# Side-chain recognition in a minibinder against an SRPBCC domain protein

The target is an SRPBCC domain-containing protein from Verrucomicrobiota.

Target sequence: MTTCRNCKRSPANPPGGNPVPPEQPSGEIATARRLPWPREQVWGALAAPTALAEWWGPAGFTNEFHAFEFRPGGTWRFTMRAADGATYAMDHRFLEVVAPERLVIRHLQPGHDFTLTITLGVAGAGTLLGWSLLFDDPSEAARVRAFVAPANEQNLDRLAAHLAKQVPPPL

Starting minibinder: SELSEEERREMYREMLEMLQKRKEALERFLREIEDDGGSSDIDNDMAHMIRQMLRNIDRQIREIERRLQQ

In silico complex, binder last:
């Protein structure tokens, strides 16, 4: 495991074998997902604004993009809308866009700034997706971990569901 | 090949345990935010998002419990 050190998806494996604890005091909240589609299919769901708007965010949220400049230095601004109509303004920058393997996104929100790194590695016929949120303030990461970690899992569930509708997994 | 019936049920039990732990952690965090008065915009946004996440988790738990009865 060369890029996501000891990130494990299996709950049956004890976590005690990790040489670098992911949480302390790094400000990092991270997960990984083995997906049955090749990297190019997964990348398509990151790179297309209509696809990304469909699956981004926790369950039940919708998105309206205002700017989507998918290149290094580009702006990504959007409104997330909850099921009851509440809205959340999001202000991001793309820092790195390296198709089909690496996307780095900067979230700008005073007191809550973070950098999200998404990596796509080859895993047989499929993809090993890494998802790493690194908060500028490690104490904020520690405070919000109980919310952010499950939110990341819901977001990746939505990605997998989106891909399954578009491209059935290979046998 | 397809999962055996025993393997399928064990997978569902593991998923159920994970979802219940996640639910409990989210409920505890939600109480902590609300007990602090819920005074910041960030905390209010998080509380709102957590309630939506909990509704989804409860739906998943009910579906898994239903499948385990089959």
């Amino acid at each position: 495991m060369t890029t996501c050190r000891n990130c494990k998806r299996s709950p049956a494996n004890p976590p005690g074998g990790n040489p670098v604890p992911p949480e302390q005091p790094s400000g990092e909240i991270a997960t990984a997902r083995r997906l049955p589609w090749p990297r190019e299919q997964v990348w398509g769901a990151l790179a297309a604004p209509t696809a990304l708007a469909e699956w981004w965010g926790p369950a039940g949220f919708t998105n309206e993009f205002h700017a989507f400049e998918f290149r290094p230095g580009g702006t990504w601004r959007f409104t997330m809308r909850a099921a009851d109509g509440a809205t959340y303004a999001m202000d991001h920058r793309f820092l790195e866009v390296v198709a089909p393997e690496r996307l780095v996104i900067r979230h700008l929100q005073p007191g809550h700034d973070f950098t999200l790194t998404i990596t796509l590695g080859v895993a047989g016929a499929g993809t090993l997706l890494g998802w790493s949120l690194l908060f500028d303030d490690p104490s904020e990461a520690a405070r919000v971990r109980a919310f952010v970690a499950p939110a990341n899992e819901q977001n990746l569930d939505r990605l997998a569901a989106h891909l399954a509708k578009q491209v059935p997994p290979p046998l | 090949s397809e999962l055996s019936e025993e393997e399928r049920r064990e997978m569902y039990r593991e998923m159920l345990e994970m979802l219940q732990k996640r639910k409990e952690a989210l409920e505890r965090f939600l109480r902590e935010i609300e007990d602090d008065g819920g005074s910041s915009d960030i905390d209010n946004d998080m509380a709102h998002m957590i309630r939506q996440m909990l509704r989804n988790i409860d739906r998943q738990i009910r579906e898994i419990e239903r499948r385990l009865q089959q």

Every structure and binding effect described here is predicted by computation, not measured.

## Round 1

The binder takes D to Q at position 43 and I to V at position 57, and ranks far lower. In its second helix, D43 forms a salt bridge with target R143, while I57 only grazes target Q154. Glutamine removes the charge, a plausible cause, but the variant has no reliable placement and neither substitution is tested alone.

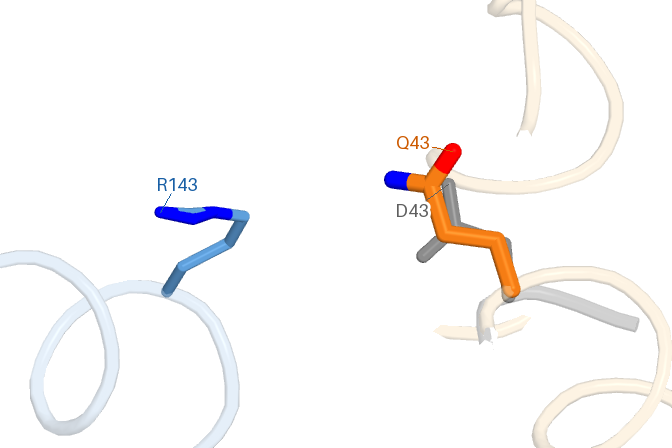
D to Q at position 43 beside target R143, with the old side chain gray, the new one orange and the target's residues blue. Throughout, dashed lines are the polar contacts of just the one model drawn; only those that persist from model to model count as bonds in the text.

## Round 2

This round combines F to L at position 29, D to F at 45, M to W at 46 and M to F at 49. Predicted binding is much weaker. The original residues cover a patch including target F61, Y88, V144 and F147. Added rings may crowd it, although the modelled complex is too uncertain to show this.

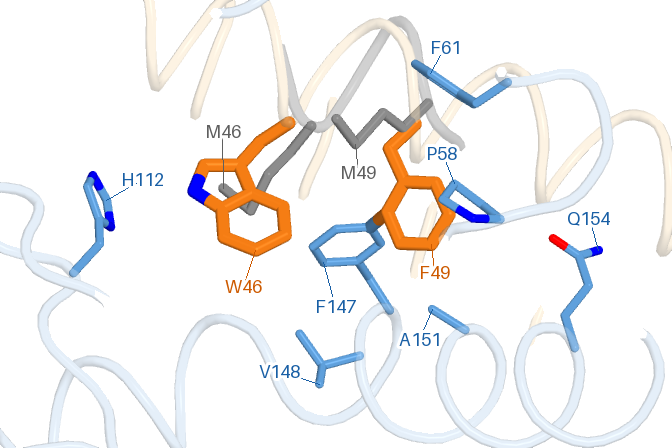
M to F at position 49 and M to W at 46, near target F61, H112 and F147.

## Round 3

With L to N at position 26 and Q to H at 52, the binder underperforms badly in silico. Its L26 normally rests against target P150, and its Q52 against target F61. No dependable binding mode emerges, perhaps because polar asparagine is a poor partner for the proline ring.

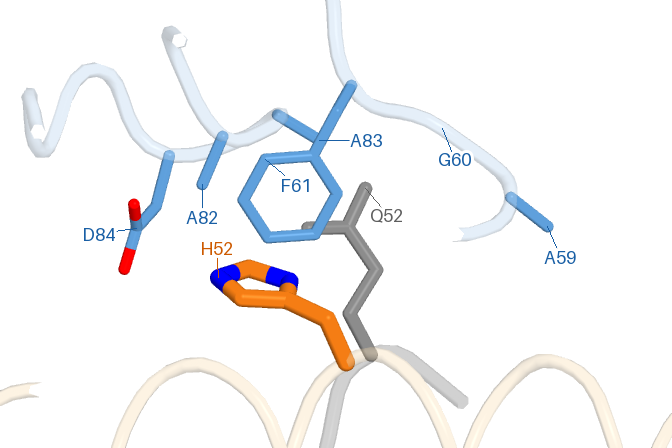
Q to H at position 52, near target F61, A82 and D84.

## Round 4

Substituting F to Y at position 29 and I to M at 50 gives a far lower rank. Both original side chains lie against target F147. The variant cannot be placed with confidence, suggesting that this nonpolar cluster resists the added hydroxyl, the more flexible chain, or both.

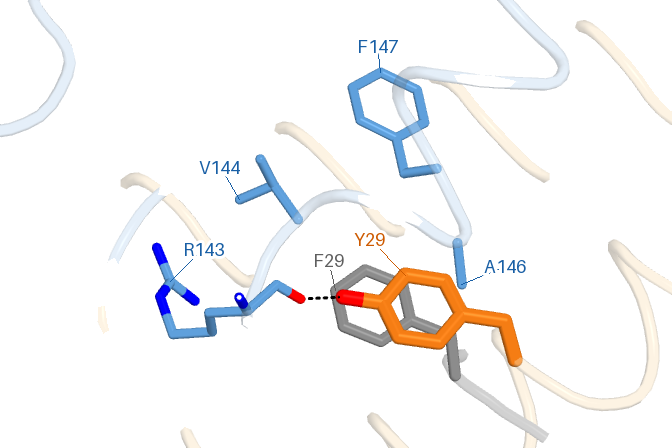
F to Y at position 29, with target R143, V144, A146 and F147.

## Round 5

The substitutions are L to Q at position 26, F to L at 29, I to V at 50 and M to E at 53. The design is predicted to bind much worse, and its orientation is unresolved. Side chains surrounding target F147 and P150 become smaller or more polar, and burying glutamate there is probably costly.

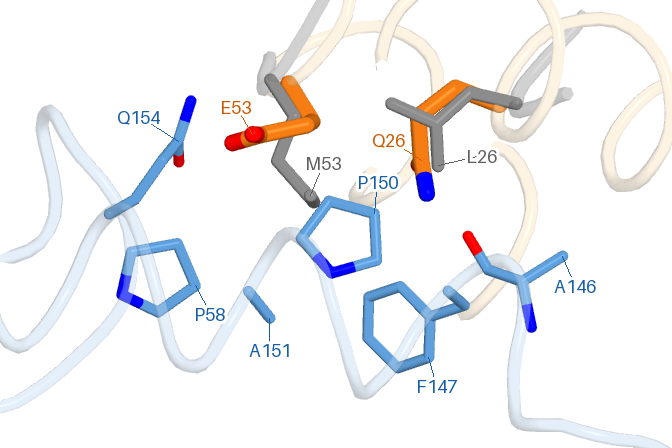
M to E at position 53 and L to Q at 26, overlaid on the earlier pose near target P58, F147 and P150.

## Round 6

The binder receives R to Y at position 22, I to L at 33, M to I at 49 and Q to N at 52. It ranks higher and replaces the starting design as the parent sequence.

Binder Y22 lies against target P150 and E153, as arginine does, and binder L33 just reaches target R143. The binder's I49 adds target M80 to the methionine's contacts, while its N52 keeps target F61 and gains A82. Broader packing may explain the gain, but no substitution can be credited individually.

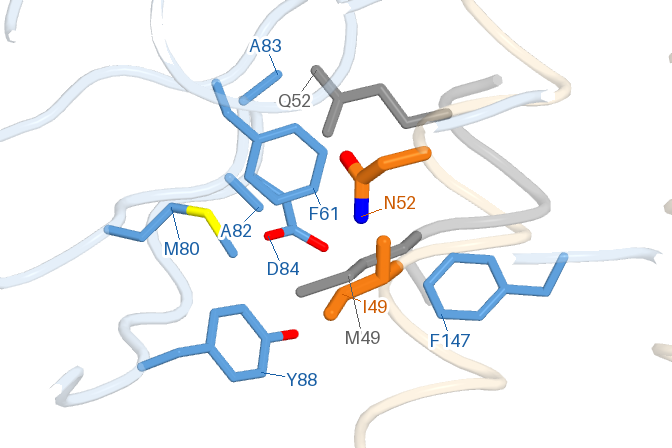
M to I at position 49 and Q to N at 52, with target F61, M80, A82 and Y88.

## Round 7

A single substitution, I to F at position 49, strengthens predicted binding and is carried forward. The ring retains target F61, M80, Y88 and F147 and reaches P58, and a backbone hydrogen bond forms with Y88. Phenylalanine appears to fill this largely aromatic pocket more completely.

Elsewhere, binder N52 and Q60 gain hydrogen bonds to target D84 and Q154, respectively. Binder M53 meets target F61, while binder D45 draws away from target Y88.

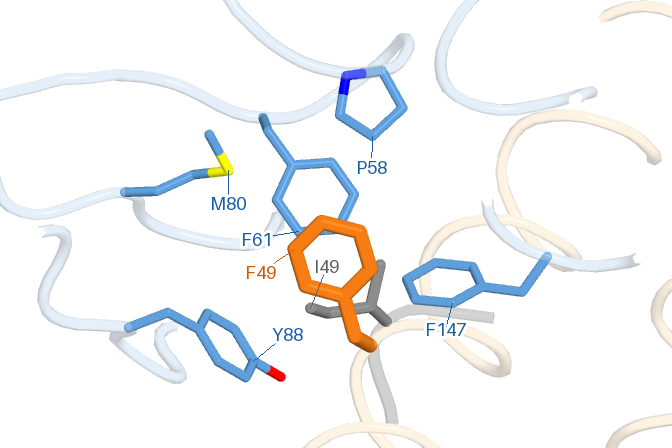
I to F at position 49, among target P58, F61, M80, Y88 and F147.

## Round 8

After Q to Y at position 60, the design ranks lower than the parent sequence. Tyrosine gives up the hydrogen bond to target Q154 and finds no lasting partner, and binder F29 loses contact with target R143. The larger side chain seems to offer nothing in return.

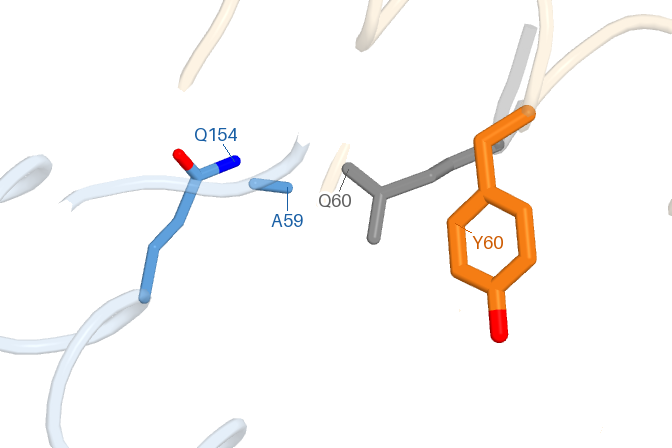
Q to Y at position 60, with target A59 and Q154.

## Round 9

Together, Y to F at position 22, D to E at 45, F to L at 49 and M to I at 53 weaken predicted binding. Binder L49 loses target P58, M80 and F147, and binder I53 loses target A151. Contacts from binder F29, N56 and Q60 also lapse. The binder's F22 shifts toward target A151 and Q154, and its E45 meets target Y88, but an underfilled pocket may outweigh these additions.

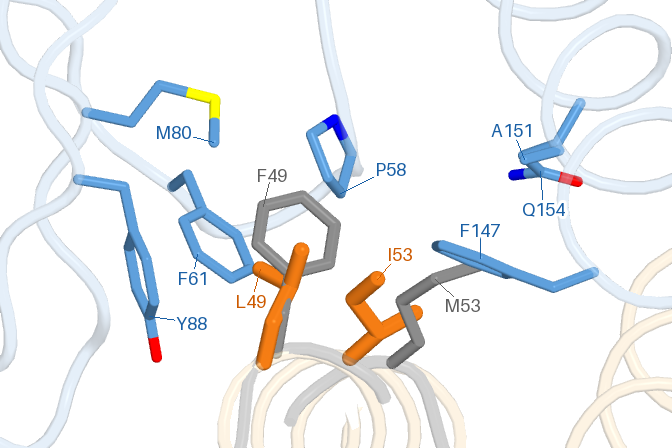
F to L at position 49 and M to I at 53, near target P58, F61, M80 and F147.

## Round 10

A variant with F to D at position 29, I to N at 42, I to F at 50 and R to N at 55 ranks far lower. In the parent sequence, F29 and I50 contact target F147, I42 contacts target H112, and R55 pairs with target D84. No credible arrangement is found. Charging a nonpolar patch and removing a salt bridge are both likely liabilities.

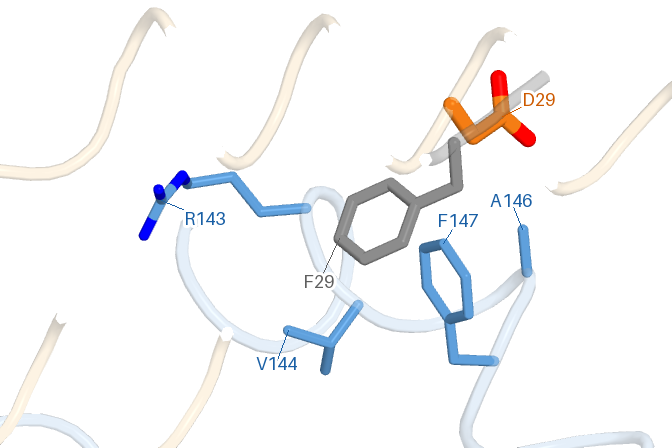
F to D at position 29, beside target R143, V144, A146 and F147.

## Round 11

With L to Y at position 26 and E to R at 32, both in the first helix, the design outperforms the parent sequence in silico and succeeds it.

Binder Y26 preserves leucine's packing against target F147 and P150 and extends to A151 and Q154. It also hydrogen bonds to target Q154 and the backbone of P150 and A151. Binder R32 only brushes target R143 and A146, so tyrosine is the likelier contributor, though the charge reversal may matter. The gain survives the loss of contacts from binder F29, M53 and Q60 to target R143, A151 and Q154, respectively.

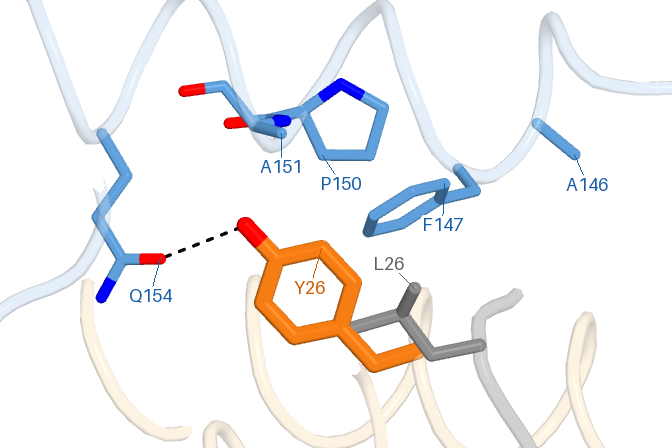
L to Y at position 26, with target F147, P150, A151 and Q154.

## Round 12

Next come Y to E at position 22, R to S at 32, L to V at 33 and M to Q at 53. Predicted binding is far weaker, with no trustworthy geometry. Binder Y22 by now hydrogen bonds to target D157 and rests against E153, so glutamate would probably be repelled. Binder Q53 also offers a polar amide to target P58, F61 and F147.

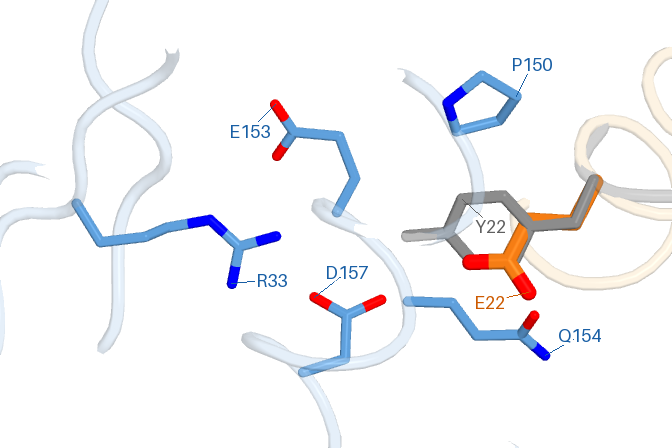
Y to E at position 22, overlaid on the earlier pose near target P150, E153 and D157.

## Round 13

Pairing M to F at position 15 with F to M at 29 makes the design rank far lower. Binder M29 keeps target V144 and F147 but loses A146, and binder Y26 loses its hydrogen bond to target P150. New contacts from binder F15 and N56 to target M1 and G60, respectively, do not compensate. Losing the flat ring may matter, but these modest shifts hardly explain so large a drop.

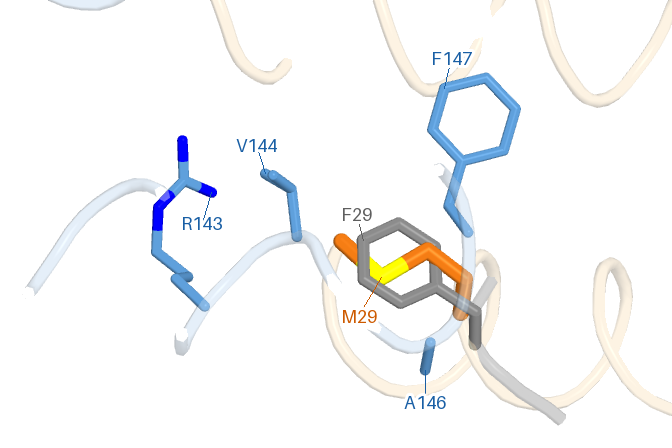
F to M at position 29, near target V144, A146 and F147.

## Round 14

On its own, Y to Q at position 22 yields a design predicted to bind much worse, with no well-defined position on the target. Tyrosine spans target P150, E153 and Q154 while hydrogen bonding to D157. Glutamine can hydrogen bond too, but presumably lacks the necessary reach and packing surface.

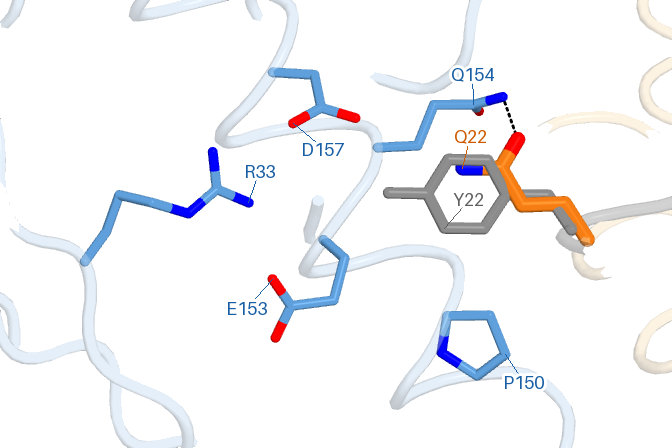
Y to Q at position 22, with target P150, E153, Q154 and D157.

## Round 15

The combination of Y to H at position 22 and F to W at 49 underperforms severely in silico. Histidine may fall short of target D157, and tryptophan may overfill the pocket around target F61 and Y88. The complex is too uncertain to tell, but keeping both positions aromatic is evidently insufficient.

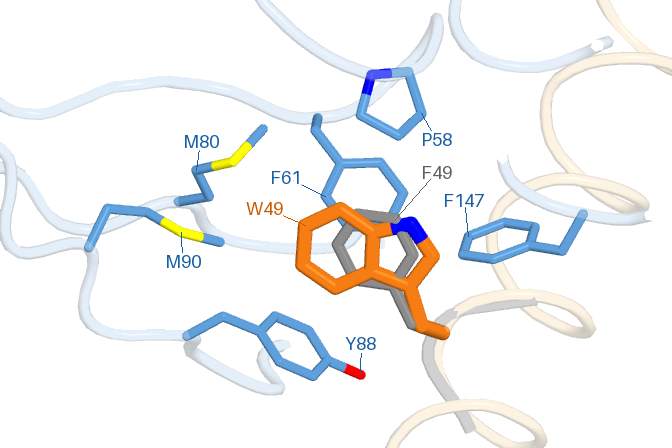
F to W at position 49, among target F61, M80, Y88, M90 and F147.

## Round 16

The substitution D to E at position 45 leaves the rank essentially unchanged and is not retained. The longer chain turns a marginal contact with target Y88 into steady packing, and binder I42 meets target H112. Additional contacts need not improve predicted binding.

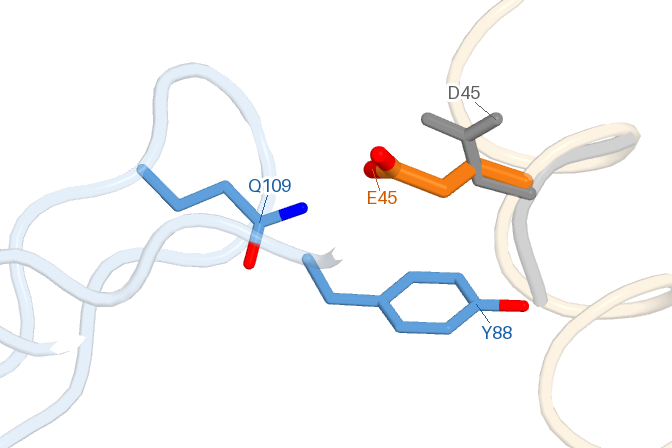
D to E at position 45, beside target Y88 and Q109.

## Round 17

With M to R at position 18 and N to A at 56, the binder is predicted to bind better, and both substitutions are kept. Where methionine scarcely reaches target D157, arginine forms a salt bridge. Alanine surrenders asparagine's packing and backbone hydrogen bond at target A59, and binder Y26 loses its hydrogen bond to target P150. The charge pair plausibly drives the gain, although alanine's preference for helices could contribute.

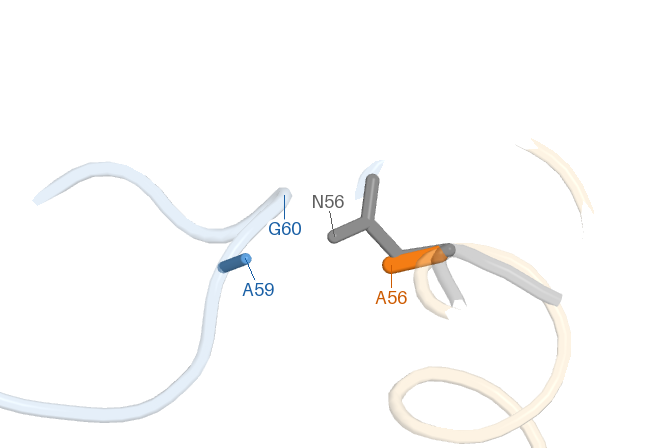
N to A at position 56, beside target A59 and G60.

## The resulting design

The round 17 design is the best overall and ranks far higher than the start. It carries the new residues R18, Y22, Y26, R32, L33, F49, N52 and A56, and its interface is modelled with confidence.

Final sequence: SELSEEERREMYREMLERLQKYKEAYERFLRRLEDDGGSSDIDNDMAHFIRNMLRAIDRQIREIERRLQQ

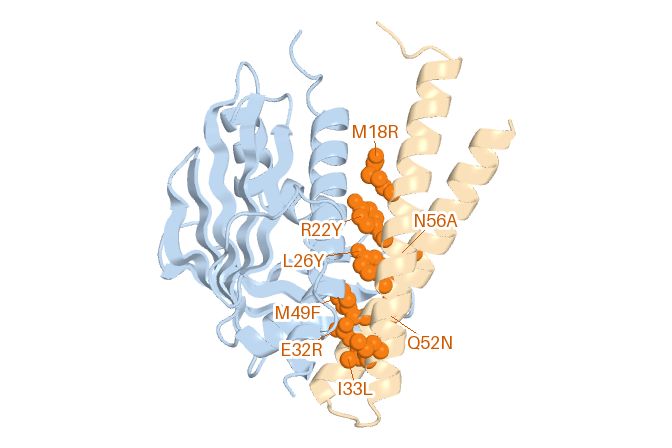
The final complex, with the target pale blue, the binder pale orange and side chains that differ from the start as orange spheres.

## What the target wants from a binder

The predictions favor aromatic residues along the binder's first helix: Y22 and Y26 pack around target P150 while hydrogen bonding to nearby groups, and F29 covers target V144, A146 and F147. On the second helix, they favor F49 in the pocket lined by target P58, F61, M80, Y88 and F147. The binder's nonpolar M46, I50 and M53 complete the cluster around target F147.

At the rim, the preferred design pairs binder R18 with target D157, binder D43 with target R143, and binder H48, N52 and R55 with target D84.

Single substitutions support tyrosine over glutamine at binder position 22, phenylalanine over isoleucine at 49, and glutamine over tyrosine at 60, while 45 accepts either acid. The other preferences are inferred from contacts and combined changes. On that weaker evidence, the predictions discourage replacing binder F29, putting polar side chains at 53, or introducing tryptophan at 46 or 49.